The target was a NIPSNAP domain-containing protein from Pseudomonadota.

Target sequence: MNHYLIELYTPNAVWQALPIQERQQYLADVGAAMGGLSNLGVELLTLTEIDTAVDQSSHHRFMGIWRFPNQQARDALLTGIQASGWYDYFDHVNAAGTEGDFQQHLDALAKF

Starting binder: SPIDYEELAEELMRLAREEPEKLKKFIEELLELQKEHRAKGGPPPTSLNITAFLADVLYLIRQSQ

Here is the predicted structure of the unmutated complex.
């Protein structure tokens, strides 16, 4: 069953206080480390700046969308992200879910 | 960065497969080092953080198989 993670994040004051070269090096190292995970079934669907002109847009500035073959892979990535120091530098929210069924989703909303 | 993170990931994958208790102990040591840096008021160094990222992901994914 596919599992999904949506990330919304904004660089915080700690990030912005770093010299630009240190910021660039951290992100380069993140990118290189991501290359080392390439065969684990973790799928990066997109990383992008948020289009803030969209109605009901998030106040965060960046988003990522991921797909995983199972919950354990998703939870492993989340643990790794916490260990990476990411949350020292970015204000961040997560939304996690599974592959949905349209009618079951509508029923869940009606019962909420 | 002087660290080849792809080579490091390969070594950590081998540990997760062949010596998982050694990798778990290494992860615990990385966590303690990160705590020491934060207690001194700074973020941990990038190399420590990225190593911890790889070690945690590779250990936990292997344990789920």

Every structure and every effect on binding below was computed, not measured.

## Variant 1: position 58

With L to E at position 58, predicted affinity fell sharply. L58, on the binder's third helix, had rested against target L37, whereas the variant could not be placed reliably on the target. A carboxylate probably made a poor partner for that leucine. The starting design remained the reference for comparison.

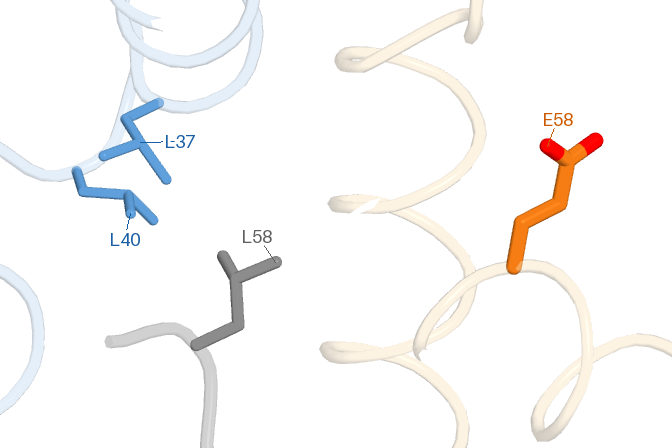
L to E at position 58, overlaid on the earlier design's pose, with the old side chain gray, the new one orange and target L37 and L40 blue. Only one of the repeated predictions is pictured each time, with dashes for its possible hydrogen bonds; the text goes by what most predictions agree on, which may be fewer bonds.

## Variant 2: position 60

L to R at position 60, also in helix 3, sent computed binding far down. Arginine kept the leucine's contacts with target A76 and T79, and both it and binder D56 gained hydrogen bonds to T79. These may not have repaid the cost of partly burying a charge, and L60 stayed.

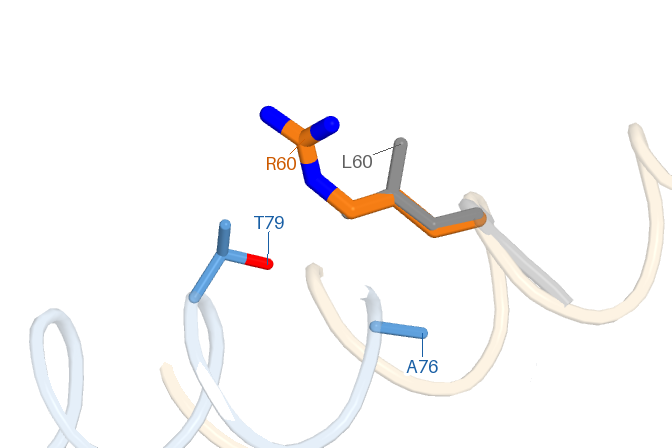
L to R at position 60, beside target A76 and T79.

## Variant 3: position 4

D to N at position 4 left predicted affinity about level. Neither side chain at this binder loop position made lasting contact with the target, which may be why removing the charge mattered little. The substitution was not kept.

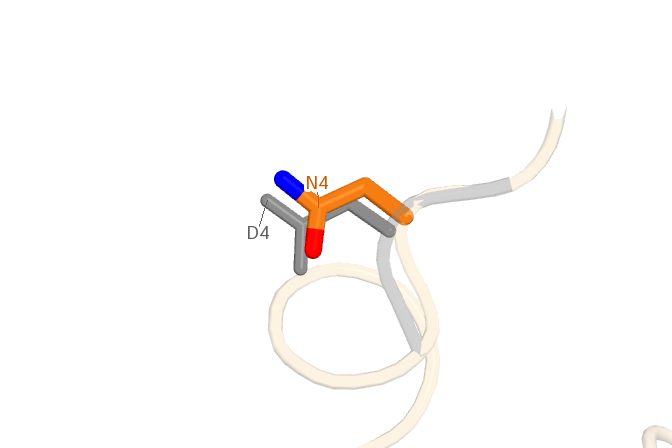
D to N at position 4, with no target residue near enough to show.

## Variant 4: position 62

The variant with R to I at position 62 was predicted to bind better and became the reference. This helix 3 position had no stable target contact before or after, so the contacts did not explain the gain.

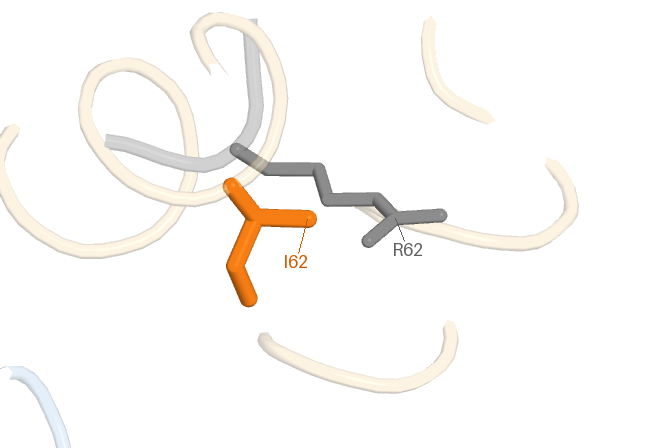
R to I at position 62, with no target residue in drawing range.

## Variant 5: position 56

D to I at position 56 raised predicted affinity and was carried forward. From helix 3, aspartate had touched target T79, while isoleucine covered both T79 and G80, although binder P43 loosened from target Y89. Glycine leaves a helix surface exposed, and a nonpolar side chain plausibly lay there more comfortably than a strongly hydrated acid.

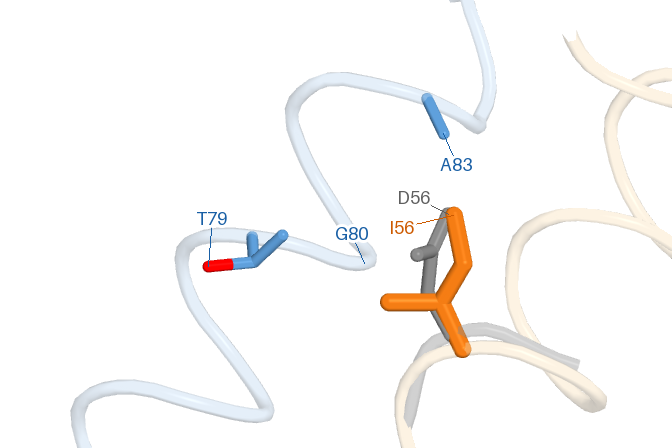
D to I at position 56, facing target T79, G80 and A83.

## Variant 6: position 49

After N to H at position 49, computed binding went down steeply. The helix 3 asparagine had leaned on target S84, and histidine additionally reached Y26, G85 and Y89. Among other shifts, binder T46 lost target D29 and binder F53 lost target A33. The ring may have unsettled the helix despite its extra contacts, and N49 was retained.

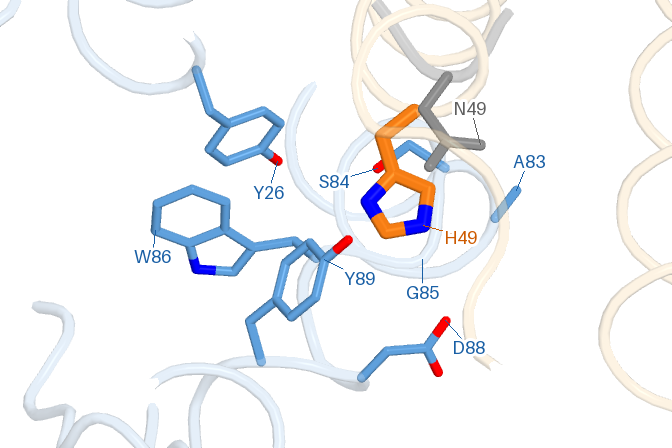
N to H at position 49, among target residues including Y26, S84, G85 and Y89.

## Variant 7: position 56

I to M at position 56 made no real difference to predicted affinity. Methionine covered target T79 and G80 just as isoleucine had, suggesting that nonpolar character counted for more here than exact shape. The reference kept I56.

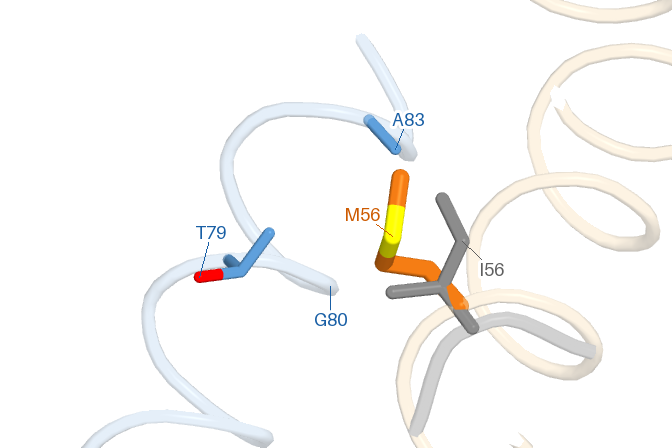
I to M at position 56, next to target T79, G80 and A83.

## Variant 8: position 46

With T to K at position 46, computed binding held about steady. Threonine, early in helix 3, had contacted target Y26 and D29. Lysine kept Y26 and exchanged D29 for a salt bridge to target E22, while binder F53 lost target A33 and M34. Exposed salt bridges often add little because water competes for both charges, which may have applied here. T46 stayed.

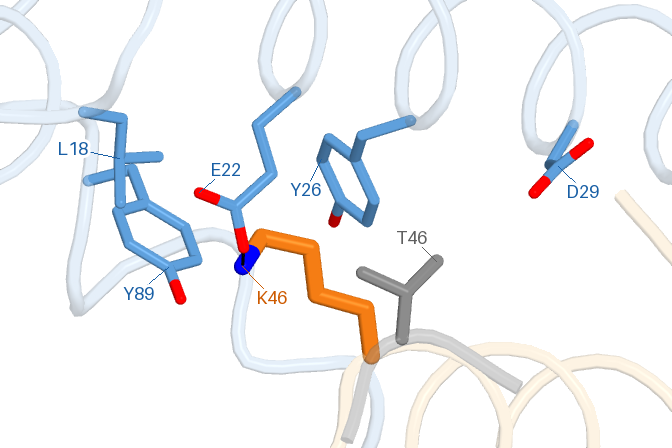
T to K at position 46, with target L18, E22, Y26, D29 and Y89.

## Variant 9: position 5

Y to D at position 5 gave a variant predicted to bind much worse, and it was dropped. The helix 1 tyrosine had lain against target D29 and A32. Aspartate still touched both but brought its negative charge close to D29, so repulsion and the loss of the ring were likely causes.

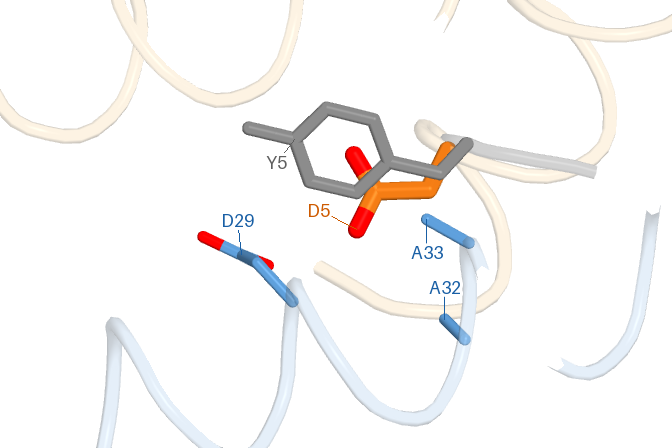
Y to D at position 5, opposite target D29, A32 and A33.

## Variant 10: position 57

V to W at position 57 caused a large fall in predicted affinity. In helix 3, valine had met target L37, whereas tryptophan spread across L37, L40, A76 and L77. Meanwhile binder F53 lost target L37 and binder I56 lost target G80, suggesting that the bulky indole propped its neighbours away from the surface. V57 remained.

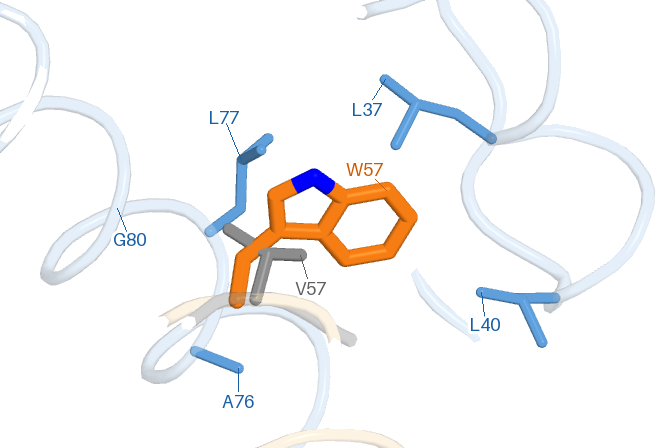
V to W at position 57, amid target L37, L40, A76, L77 and G80.

## Variant 11: position 43

With P to R at position 43, computed binding went up, making this variant the reference. The loop proline had only grazed target Y89, while arginine lay against V14, D88 and Y89. Its longer reach probably helped, as might a positive charge near acidic D88, though no salt bridge was seen for it.

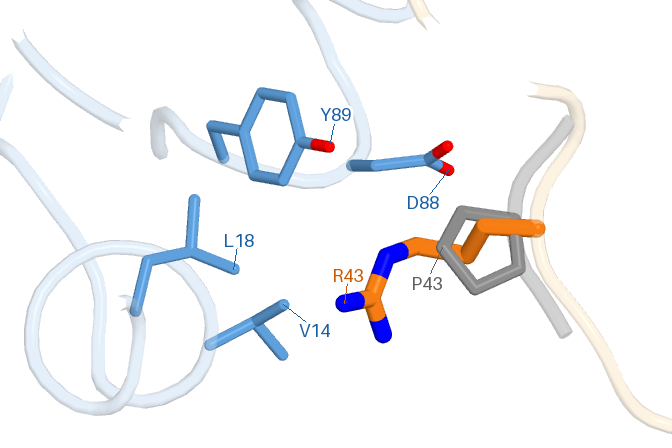
P to R at position 43, near target V14, L18, D88 and Y89.

## Variant 12: position 49

N to I at position 49 lowered predicted affinity greatly and was discarded. Isoleucine kept target S84 and added Y89, but binder R43 lost target D88 and binder T46 lost target D29. The hydrogen bond from binder Q34 also moved from the backbone of target A83 to that of S84. As with histidine, a bulkier side chain apparently fitted poorly.

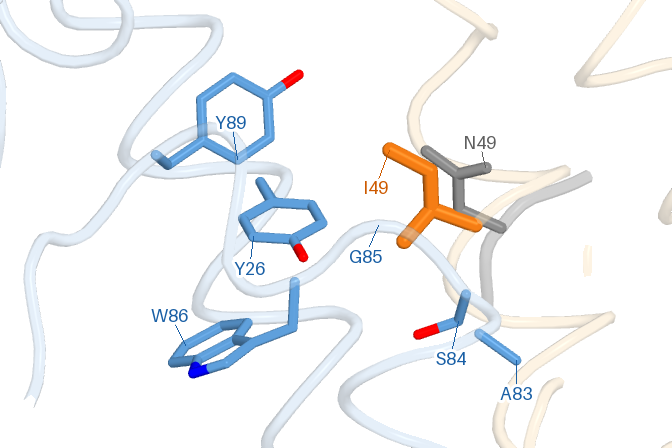
N to I at position 49, with target residues including A83, S84 and Y89.

## Variant 13: position 57

The variant carrying V to K at position 57 was predicted to bind far worse. In the current reference, valine touched target L37 and L77. Lysine kept L37 but left L77, hydrogen bonding to the backbone of target A33 and G35. Placing a charge among these leucines probably cost more than those bonds returned, and valine stayed.

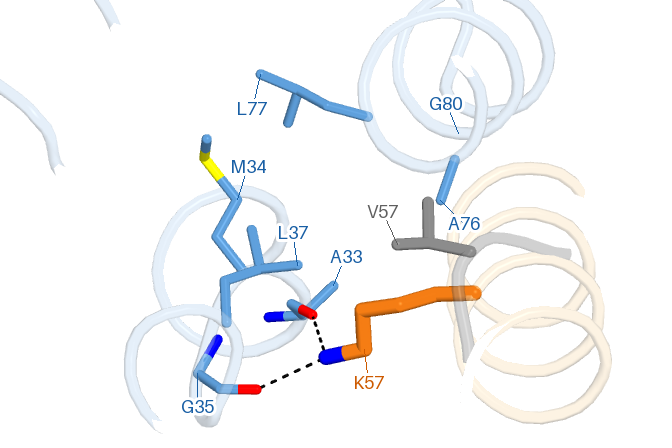
V to K at position 57, with target residues including A33, G35, L37 and L77.

## Variant 14: position 53

F to M at position 53 left computed binding essentially unchanged. The helix 3 phenylalanine had spanned target A33, L37, L77, G80, I81 and S84, while methionine touched M34, G80 and S84. A flexible hydrophobic chain seemed an adequate substitute despite its smaller footprint, but F53 was kept.

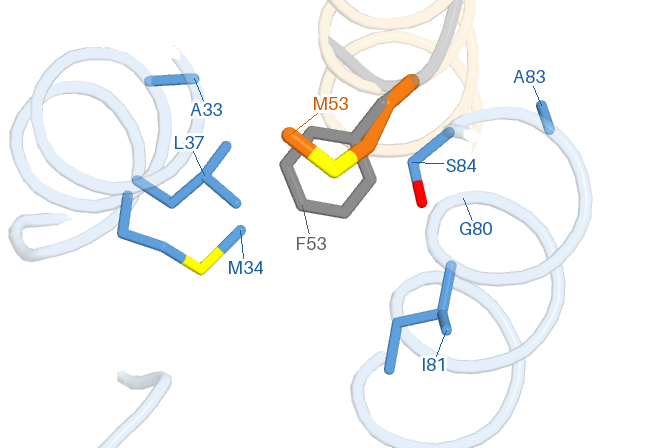
F to M at position 53, among target residues including M34, L37, G80 and S84.

## Variant 15: position 5

After Y to F at position 5, predicted affinity barely moved. Phenylalanine preserved the contacts with target D29 and A32, implying that the ring was enough and the hydroxyl dispensable. The reference retained Y5.

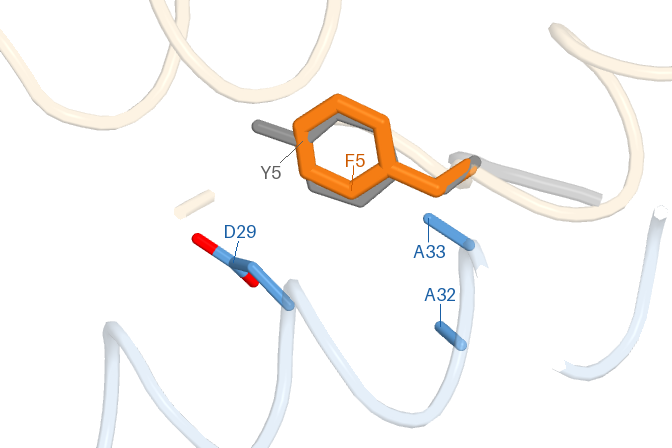
Y to F at position 5, beside target D29, A32 and A33.

## Variant 16: position 9

A to G at position 9 had no clear effect on computed binding and was not adopted. The helix 1 alanine had only brushed target G36, and glycine made no lasting contact, so the methyl group appeared to contribute little.

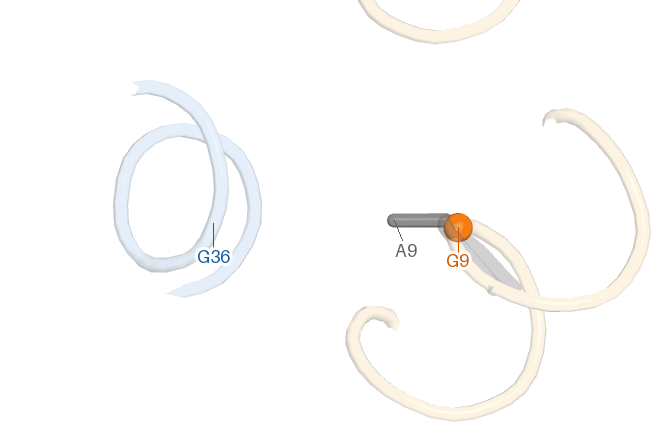
A to G at position 9, across from target G36.

## Variant 17: position 9

With A to S at position 9, the binder was predicted to bind about as well as the reference. Serine gave up the faint contact with target G36, and a new hydrogen bond between binder Y5 and target D29 brought no evident benefit. A9 stayed.

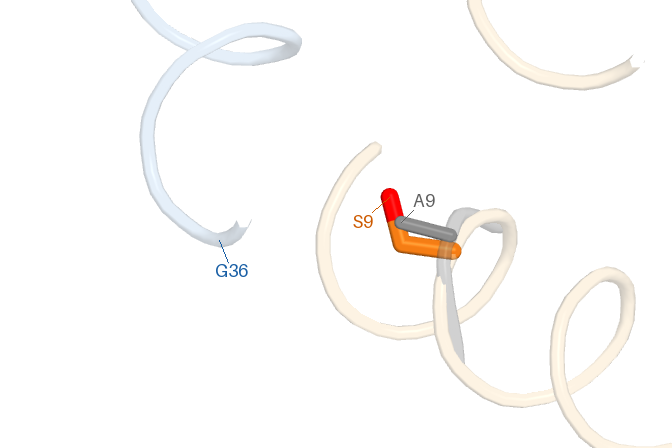
A to S at position 9, near target G36.

## Variant 18: position 1

S to Q at position 1 kept predicted affinity roughly where it was. The binder's terminal serine had made a backbone hydrogen bond to target Q25, while glutamine found no stable partner. Chain ends are often mobile, so that bond may have been worth little. S1 was retained.

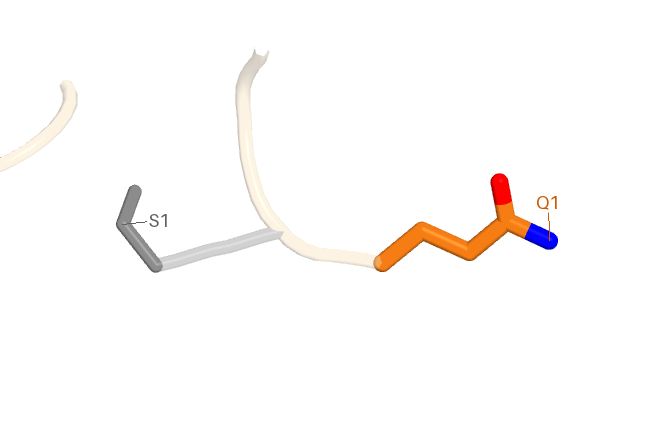
S to Q at position 1, with the old binder overlaid on the new pose and no target residue near enough to show.

## Variant 19: position 53

F to K at position 53 brought computed binding down and was not kept. Lysine held on to target G80 and S84 but lost A33, L37, L77 and I81. Methionine had shed those same contacts without penalty while gaining target M34, so putting a charge into this nonpolar patch was the likelier problem.

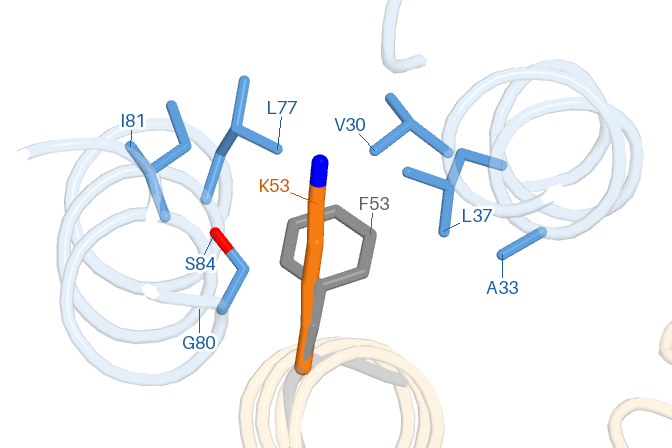
F to K at position 53, with target V30, A33, L37, L77, G80, I81 and S84.

## The best design

The best design was variant 11, which combined R to I at position 62, D to I at position 56 and P to R at position 43. It was predicted to bind far better than the start, and its interface was modelled with confidence.

Final binder: SPIDYEELAEELMRLAREEPEKLKKFIEELLELQKEHRAKGGRPPTSLNITAFLAIVLYLIIQSQ

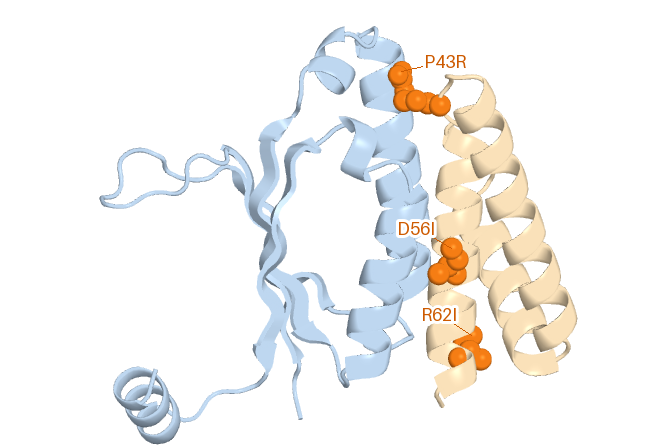
The final complex, with the target pale blue, the binder pale orange and the side chains that differ from the start as orange spheres.

## What this target wants

The predictions favored a largely nonpolar face on binder helix 3, laid against target L37, L40, A76, L77, T79 and G80. That meant F or M at position 53, I or M at 56, compact V at 57, and L at 58 and 60. Charged residues fared worse at each of these positions, even when they added hydrogen bonds. Extra bulk was also disfavored at 57 and at 49, where small, polar N did best.

Around that face, the predictions preferred binder R43 beside target D88 and Y89, and an aromatic ring over an acid at position 5, next to target D29. They also favored I at position 62, without a direct contact to explain it. Binder Q34 and R38 supplied polar links to target A83 and D88, respectively, but were never varied, while positions 1, 4, 9 and 46 tolerated the substitutions tried.